The target is the endonuclease subunit of the RuvABC Holliday junction resolvasome from Microbacteriaceae, the component that cuts four-way DNA junctions.

Target sequence: MLVTGLDLSLTGSGVVTIRRTTEGWRFAKHLVESKSLPKGASLEQWAARQVSIADQVIAATPPGLIVIEAPSHGSKFGNPHERAGVWWRVVHALVARGDRIASVSPATRAKYATGSGTAKKPAVVAALRESIPAAAITDHNLADALALAALGWRHLGVPVEASIGAKQLEACRAVRWPHNGGEKSW

Starting binder, a 67-residue minibinder: VVPPRTQRAIRRNSAALADRLRAALPPGATLDKQIIDPDGDIVTVYAKYKIDGKLDWIRLPPYRLPA

The two are predicted to dock like this:
Amino acid sequence: MLVTGLDLSLTGSGVVTIRRTTEGWRFAKHLVESKSLPKGASLEQWAARQVSIADQVIAATPPGLIVIEAPSHGSKFGNPHERAGVWWRVVHALVARGDRIASVSPATRAKYATGSGTAKKPAVVAALRESIPAAAITDHNLADALALAALGWRHLGVPVEASIGAKQLEACRAVRWPHNGGEKSW
Amino acid sequence: VVPPRTQRAIRRNSAALADRLRAALPPGATLDKQIIDPDGDIVTVYAKYKIDGKLDWIRLPPYRLPA
């Protein structure tokens, strides 16, 4: 089983895949970066940017269990339609591929990583370096994706973390996990 | 942690696993990456391949390693 955590954005999307190996856990980390478009960019330029981000994310995401962060209620100053466009293009592609997908709120992801749903990025990085030192996470864009992937492994009953808190378990139980039925008839 | 016994079984069956992957890839595809994911004596192979300038993934059905 492969579990991939996805934290999508227009400028820096985190993709982290965790798998078991003969040596323990392996962490594949990929950051999809995209430059902002200039003011007055055409519709075609915006569409091409969304396609480029989504295609790179999909190419970095092997089949398996996908744990994706839900769109934030975030800044009105970003391009919320374009962010949602990337998000749904990725989701549509992964569903069409037959992946199981769970959507996780930013607060639930933060609570799983740290025990606090309001924890900020430095606290998330610090907590994951302590609980999953083998991942060697230093980048906050990848830290959120790591937390999501680790959350998926806990759902599968094989936790990655060296340590665990009761509030982290509560966060895992709050997730609406995908059903296994019908997807595989073998 | 996957036992050393499983590692040896994968090595013994490497030709069969390669043949299964070759048969599953679309014609004209080139292999970019392979992941062999064991669970006991069952392995699942994942492959990232390139065809016509596009990258895609395939997951092969679970395969029981011979004794």

The site spanned the target's Met1 and Leu2, the strand and loop from Arg19 to Glu23, and a helix end running from Ala59 into the Thr61–Pro63 loop. All structures here were computed, and every outcome reflects a prediction, not a measured affinity.

## Step 1

Gln7→Asp left predicted binding about the same. In the binder's helix, glutamine had rested against target Thr22, whereas aspartate sat near the like-charged Glu23. Neither the lost packing nor the possible repulsion seemed to matter much, and the starting design remained the incumbent (the best so far).

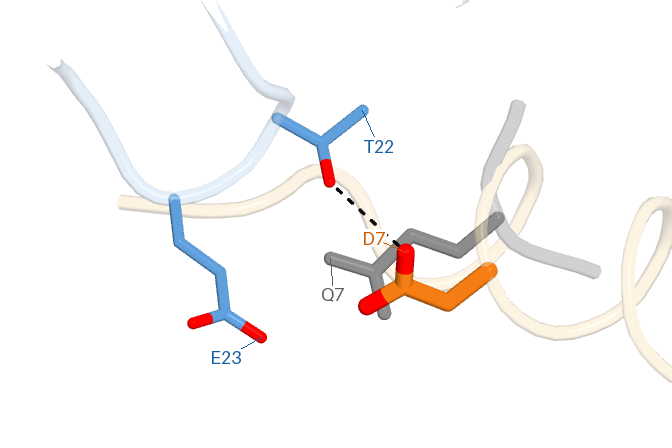
Gln7→Asp beside target Thr22 and Glu23, with the old side chain gray, the new one orange and target residues blue. Only one of the repeated predictions is pictured each time, with dashes for its possible hydrogen bonds; the text goes by what most predictions agree on, which may be fewer bonds.

## Step 2

Asp37→Ser weakened predicted binding and was dropped. Serine preserved this first-strand position's hydrogen bond to the target's Met1 backbone, although binder Val1 lost its packing against Thr22. Aspartate's negative charge may have suited the surroundings, which included the target's amino terminus and Arg19.

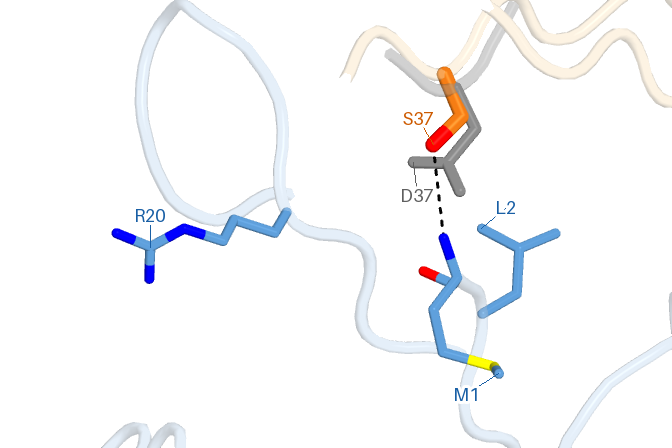
Asp37→Ser near target Met1, Leu2 and Arg20.

## Step 3

With Val2→Pro, predicted binding was essentially unchanged, so valine stayed. It had packed against target Thr21 and Thr22 and made a backbone hydrogen bond with Thr21. Proline, which has no backbone NH, only grazed Thr22, suggesting that those contacts of the binder's tail were dispensable.

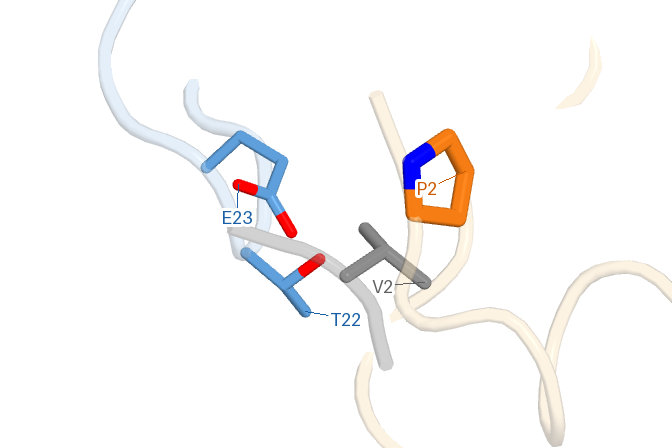
Val2→Pro near target Thr22 and Glu23, with the old binder overlaid on the new pose.

## Step 4

Pro3→Leu/Asp37→Asn/Lys48→Glu made predicted binding much weaker and was discarded. No reliable pose emerged, leaving only the old contacts to interpret. Pro3 had no consistent partner, but Asp37 had bonded to the target's Met1 backbone and Lys48 to that of Ala59. Glutamate cannot donate a hydrogen bond to a carbonyl as lysine can, one plausible cause.

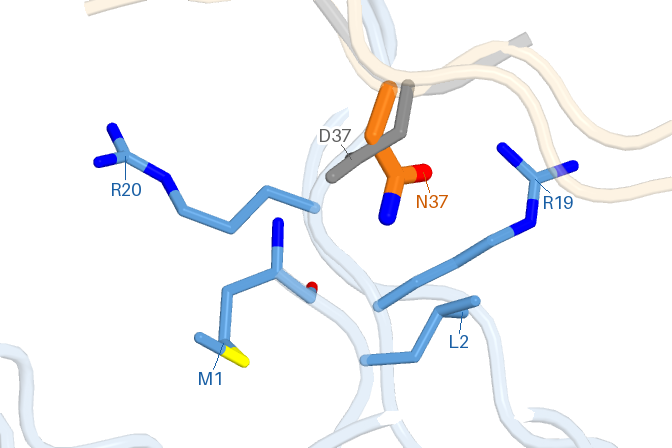
Asp37→Asn near target Met1 and Arg19, superimposed on the earlier pose.

## Step 5

Val2→Leu/Gln7→Met/Trp57→Phe gave far weaker predicted binding and no trustworthy placement, so the incumbent stood. Trp57, on the binder's third strand, had lain against target Thr61, Pro62 and Pro63 while bonding to the Ala59 backbone. Phenylalanine is smaller and lacks the indole NH. Since positions 2 and 7 had tolerated other mutations, losing tryptophan was the likeliest explanation.

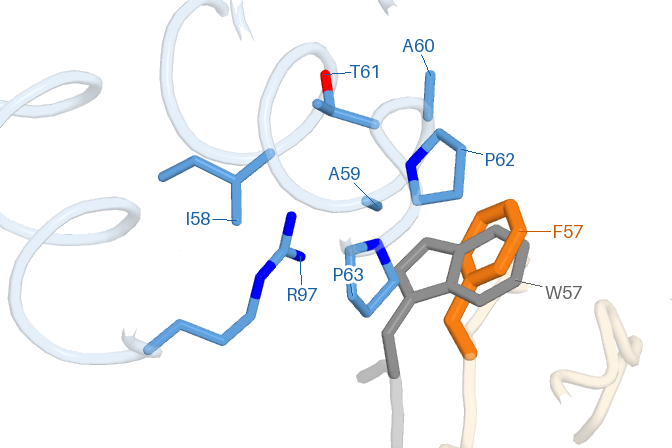
Trp57→Phe beside target Ala59, Thr61, Pro62 and Pro63.

## Step 6

After Lys48→Arg/Trp57→Tyr/Arg59→Lys, predicted binding fell sharply, and the variant was set aside without a dependable pose. The original residues had engaged the target from Ala59 to Pro63, with Arg59 resting on Pro63. Each swap looked conservative, but tyrosine carries its donor in a different place from tryptophan and may not have matched that geometry.

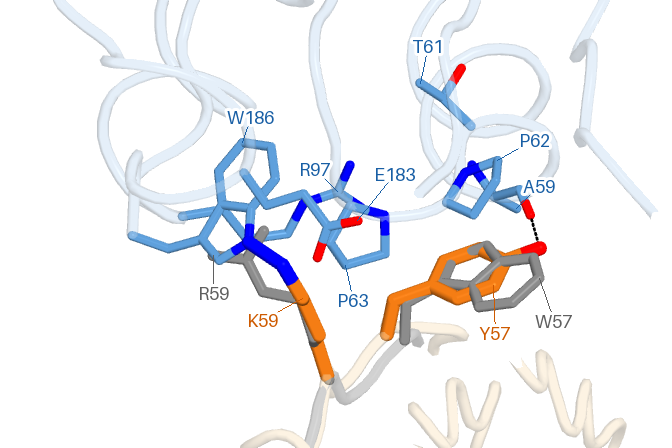
Trp57→Tyr/Arg59→Lys near target Ala59, Pro62 and Pro63.

## Step 7

Ile36→Leu/Lys48→Asp/Trp57→Tyr left predicted binding much weaker and was not kept. The binder's position was uncertain. Ile36 had only brushed target Arg19, whereas Lys48 and Trp57 had both bonded to the Ala59 backbone, so replacing that pair probably mattered more.

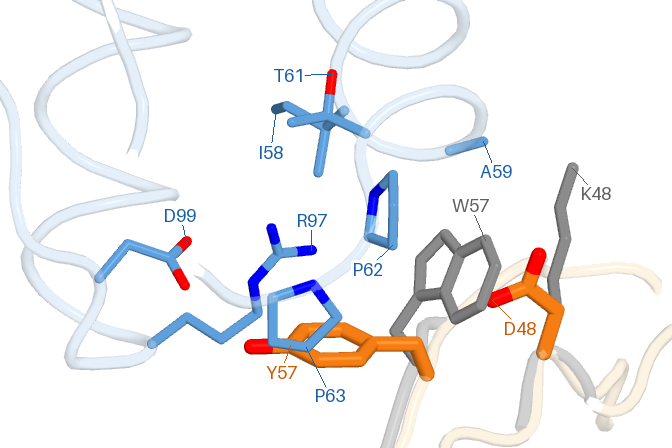
Trp57→Tyr/Lys48→Asp near target Ala59 and Pro62, placed on the earlier pose.

## Step 8

For Asp37→Leu/Tyr46→Glu/Lys48→Met, predicted binding was far weaker, with no credible pose, and the incumbent stayed. Leucine and methionine side chains could not supply the old hydrogen bonds to target Met1 and Ala59. Glutamate also put a charge where Tyr46, on the second strand, had covered the nonpolar Leu2 and Pro63. Any of these could have contributed.

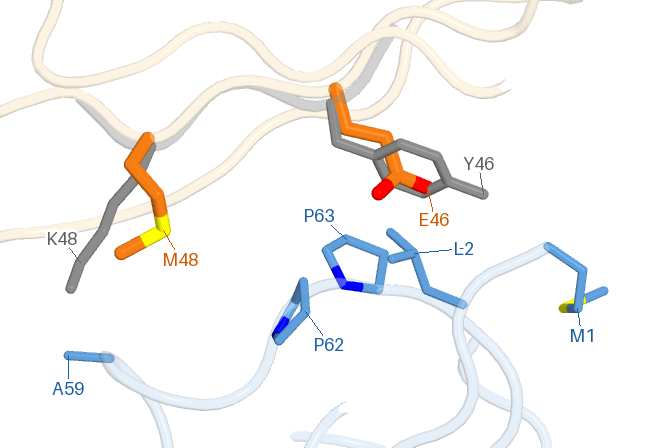
Tyr46→Glu/Lys48→Met near target Leu2, Ala59 and Pro63, shown on the earlier pose.

## Step 9

Tyr46→His/Leu55→His/Trp57→Phe greatly weakened predicted binding and was rejected. No clear pose remained. The original side chains had covered target Leu2, Ala59 and the proline loop, and smaller or more polar replacements presumably suited that largely nonpolar surface poorly.

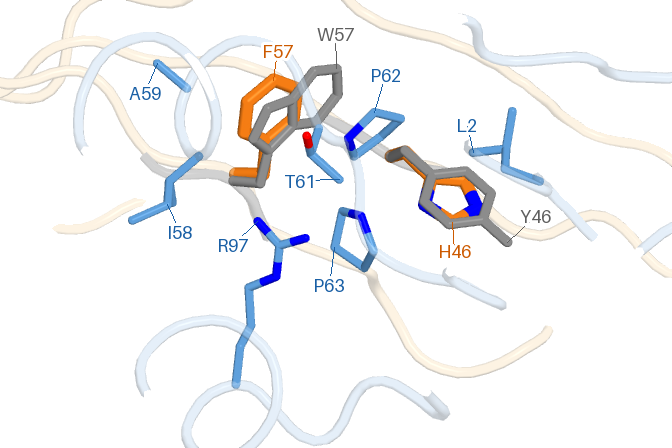
Trp57→Phe/Tyr46→His near target Leu2, Ala59 and Pro63, overlaid on the earlier pose.

## Step 10

Leu21→Val/Ile51→Leu/Ile58→Val strengthened predicted binding and became the incumbent. None of the original residues had consistently touched the target, and afterwards only Val58 grazed Pro63. Elsewhere, binder Asp37 gained a salt bridge with Arg19, and Lys54 packed against target Asp55. The tail traded its packing on Thr22 for a backbone hydrogen bond from Val1. The mutations may have adjusted how the binder sat, though none could be credited individually.

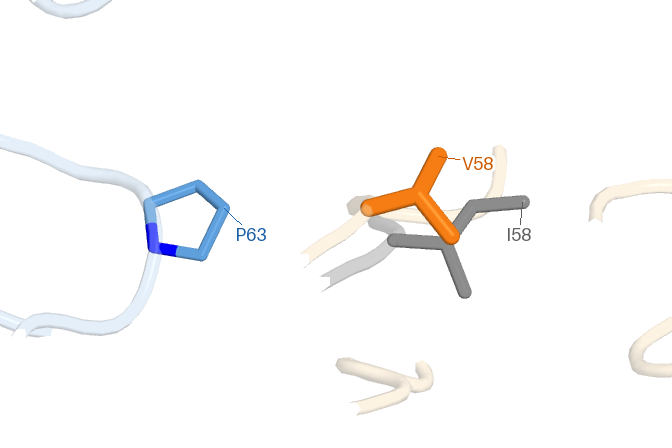
Ile58→Val beside target Pro63.

## Step 11

Thr30→Ser made no real difference to predicted binding and was not carried forward. Neither residue held a contact with the target from this first-strand position. A salt bridge appeared between binder Lys54 and target Asp55, without evident benefit.

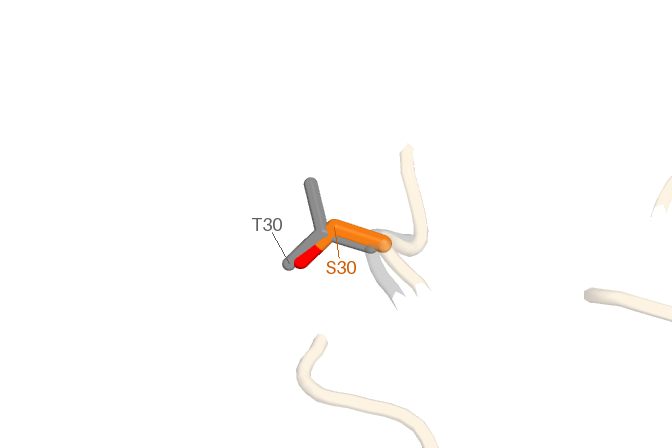
Thr30→Ser, with no target residue close enough to be drawn.

## Step 12

With Asp56→Asn, predicted binding was stronger, and this design took over as incumbent. On the third strand, aspartate's salt bridge with target Arg97 became a neutral hydrogen bond. The Lys54 bridge to target Asp55 also formed, but it had accompanied no gain in step 11. Asparagine may have kept a useful polar contact at a lower cost in shedding water, although the contacts alone did not settle this.

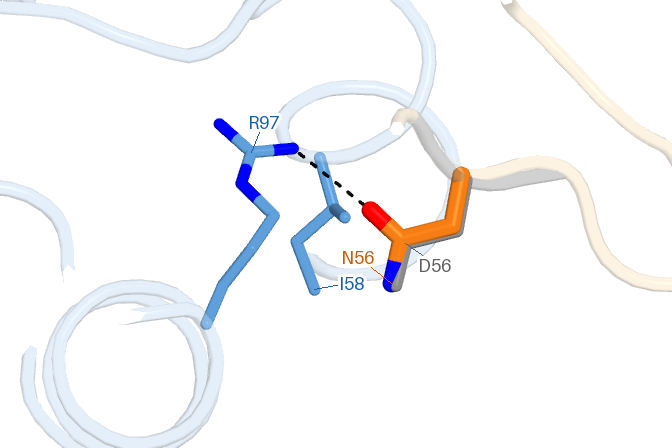
Asp56→Asn near target Ile58 and Arg97.

## Step 13

Val2→Ala/Tyr46→Ile/Asn56→Ile produced much weaker predicted binding and was discarded. Ala2 packed against target Thr22 and Ile46 still met Leu2 and Pro63, but Ile56 lost the bond to Arg97. Lys54 also let go of target Asp55, and Val1 lost its bond to Thr22. New packing by Gln7 and Ile35 apparently could not offset the missing polar contacts or the loss of tyrosine's ring.

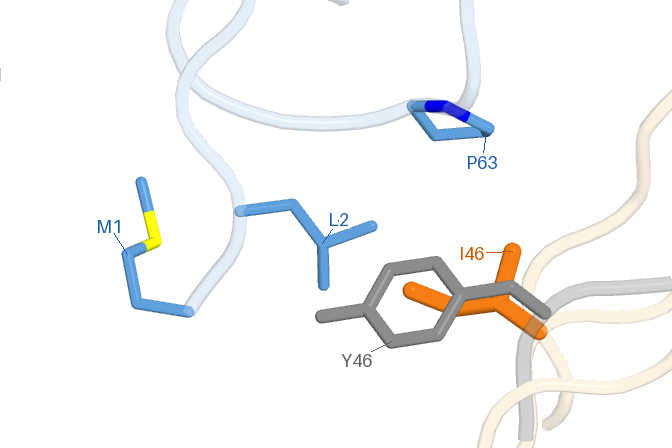
Tyr46→Ile beside target Met1, Leu2 and Pro63.

## Step 14

Val2→Gln/Lys48→Ile/Leu55→Val sharply reduced predicted binding, leaving no reliable pose and the incumbent in place. Val2 had scarcely reached target Thr22, while Lys48 and Leu55 had both rested on Ala59. Their shorter, β-branched replacements may have fallen short of it, and isoleucine offered no side-chain donor.

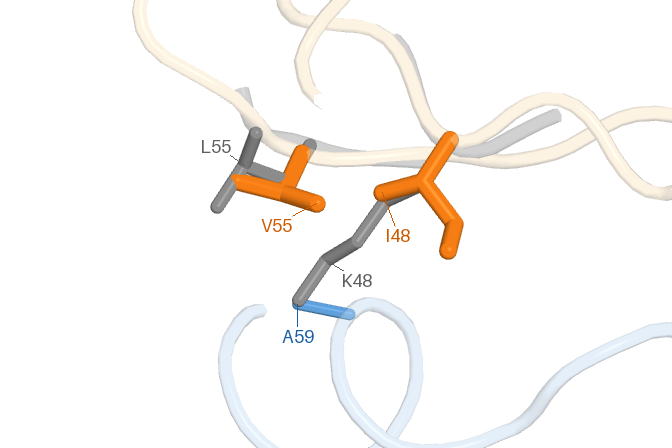
Leu55→Val/Lys48→Ile near target Ala59, superimposed on the earlier pose.

## Step 15

Under Ile35→His/Lys48→His/Leu60→Asn, predicted binding was far weaker, so the mutations were dropped. The complex could not be modelled with confidence. Ile35 had packed against target Arg19, and Leu60 had skimmed Trp186. Histidine can donate a hydrogen bond, but at position 48 it may have lacked lysine's reach toward Ala59.

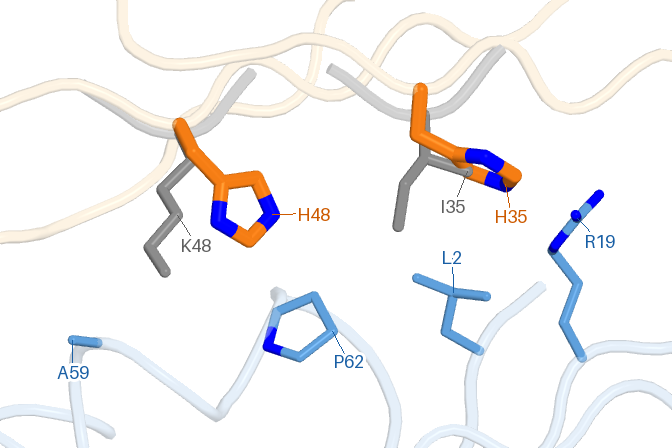
Ile35→His/Lys48→His near target Arg19 and Ala59, placed on the earlier pose.

## Step 16

Val1→Ala/Arg59→His/Pro61→Val led to weaker predicted binding and was not retained. Ala1 made backbone bonds to target Thr22 and Glu23 but lost valine's packing on Glu23. His59 kept arginine's contacts with Pro63 and Trp186, while Val61 lost proline's contact with Trp186. Reduced packing, or a looser loop without proline, might explain the decline.

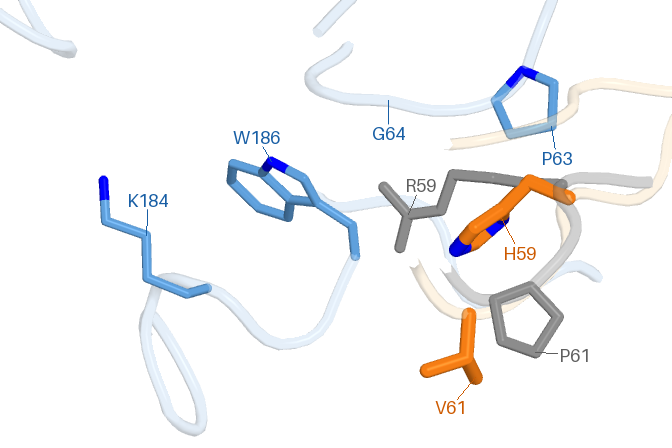
Arg59→His/Pro61→Val near target Pro63 and Trp186.

## Step 17

Val1→His/Lys48→Arg/Pro66→Lys gave stronger predicted binding and was adopted. His1 still packed against target Glu23 but lost the backbone bond to Thr22. Arg48 preserved the hydrogen bond to Ala59 without lysine's packing, position 66 stayed clear of the target, and Ile35 lost contact with Arg19. These contacts did not explain the gain, but arginine's acceptability here suggested that step 6 had suffered from its other mutations.

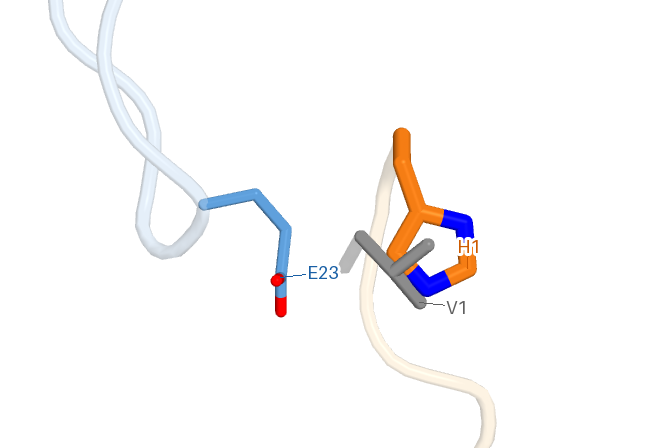
Val1→His beside target Glu23, with the old binder overlaid on the new pose.

## The final design

The best design combined the mutations from steps 10, 12 and 17. Its interface was confidently modelled, and its predicted binding was far stronger than at the start.

Final sequence: HVPPRTQRAIRRNSAALADRVRAALPPGATLDKQIIDPDGDIVTVYARYKLDGKLNWVRLPPYRLKA

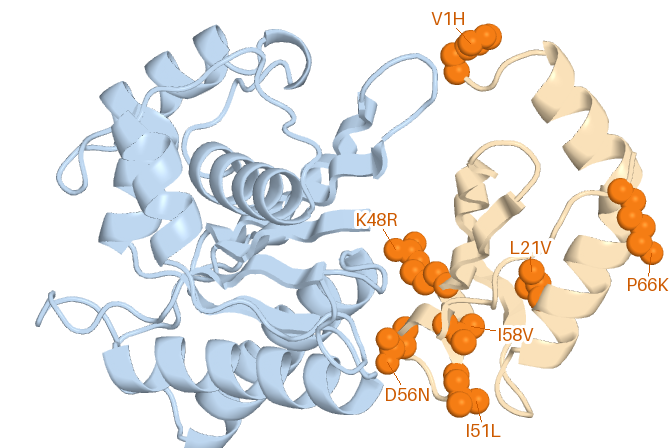
The final complex, with the target pale blue, the binder pale orange and side chains differing from the start as orange spheres.

## What this target wants

The predictions favored nonpolar cover for the target's Leu2, Ala59 and proline loop, supplied by binder Tyr46, Leu55 and Trp57, with Arg59 alongside Pro63. They also favored donors to the Ala59 backbone: tryptophan at 57 and a long, basic side chain at 48. Every variant that replaced Tyr46 or Trp57, or put anything but lysine or arginine at 48, had much weaker predicted binding, though all carried other mutations.

Around that patch, the models preferred aspartate at 37, facing target Met1 and Arg19, and asparagine at 56, facing Arg97. Both preferences had support from single mutations. Lys54 paired with target Asp55, with uncertain benefit, while positions 2, 7 and 30 each tolerated a substitution. On these predictions, the things to avoid were shrinking the aromatic residues, shortening or acidifying position 48, and trading the polar contacts for hydrophobic side chains.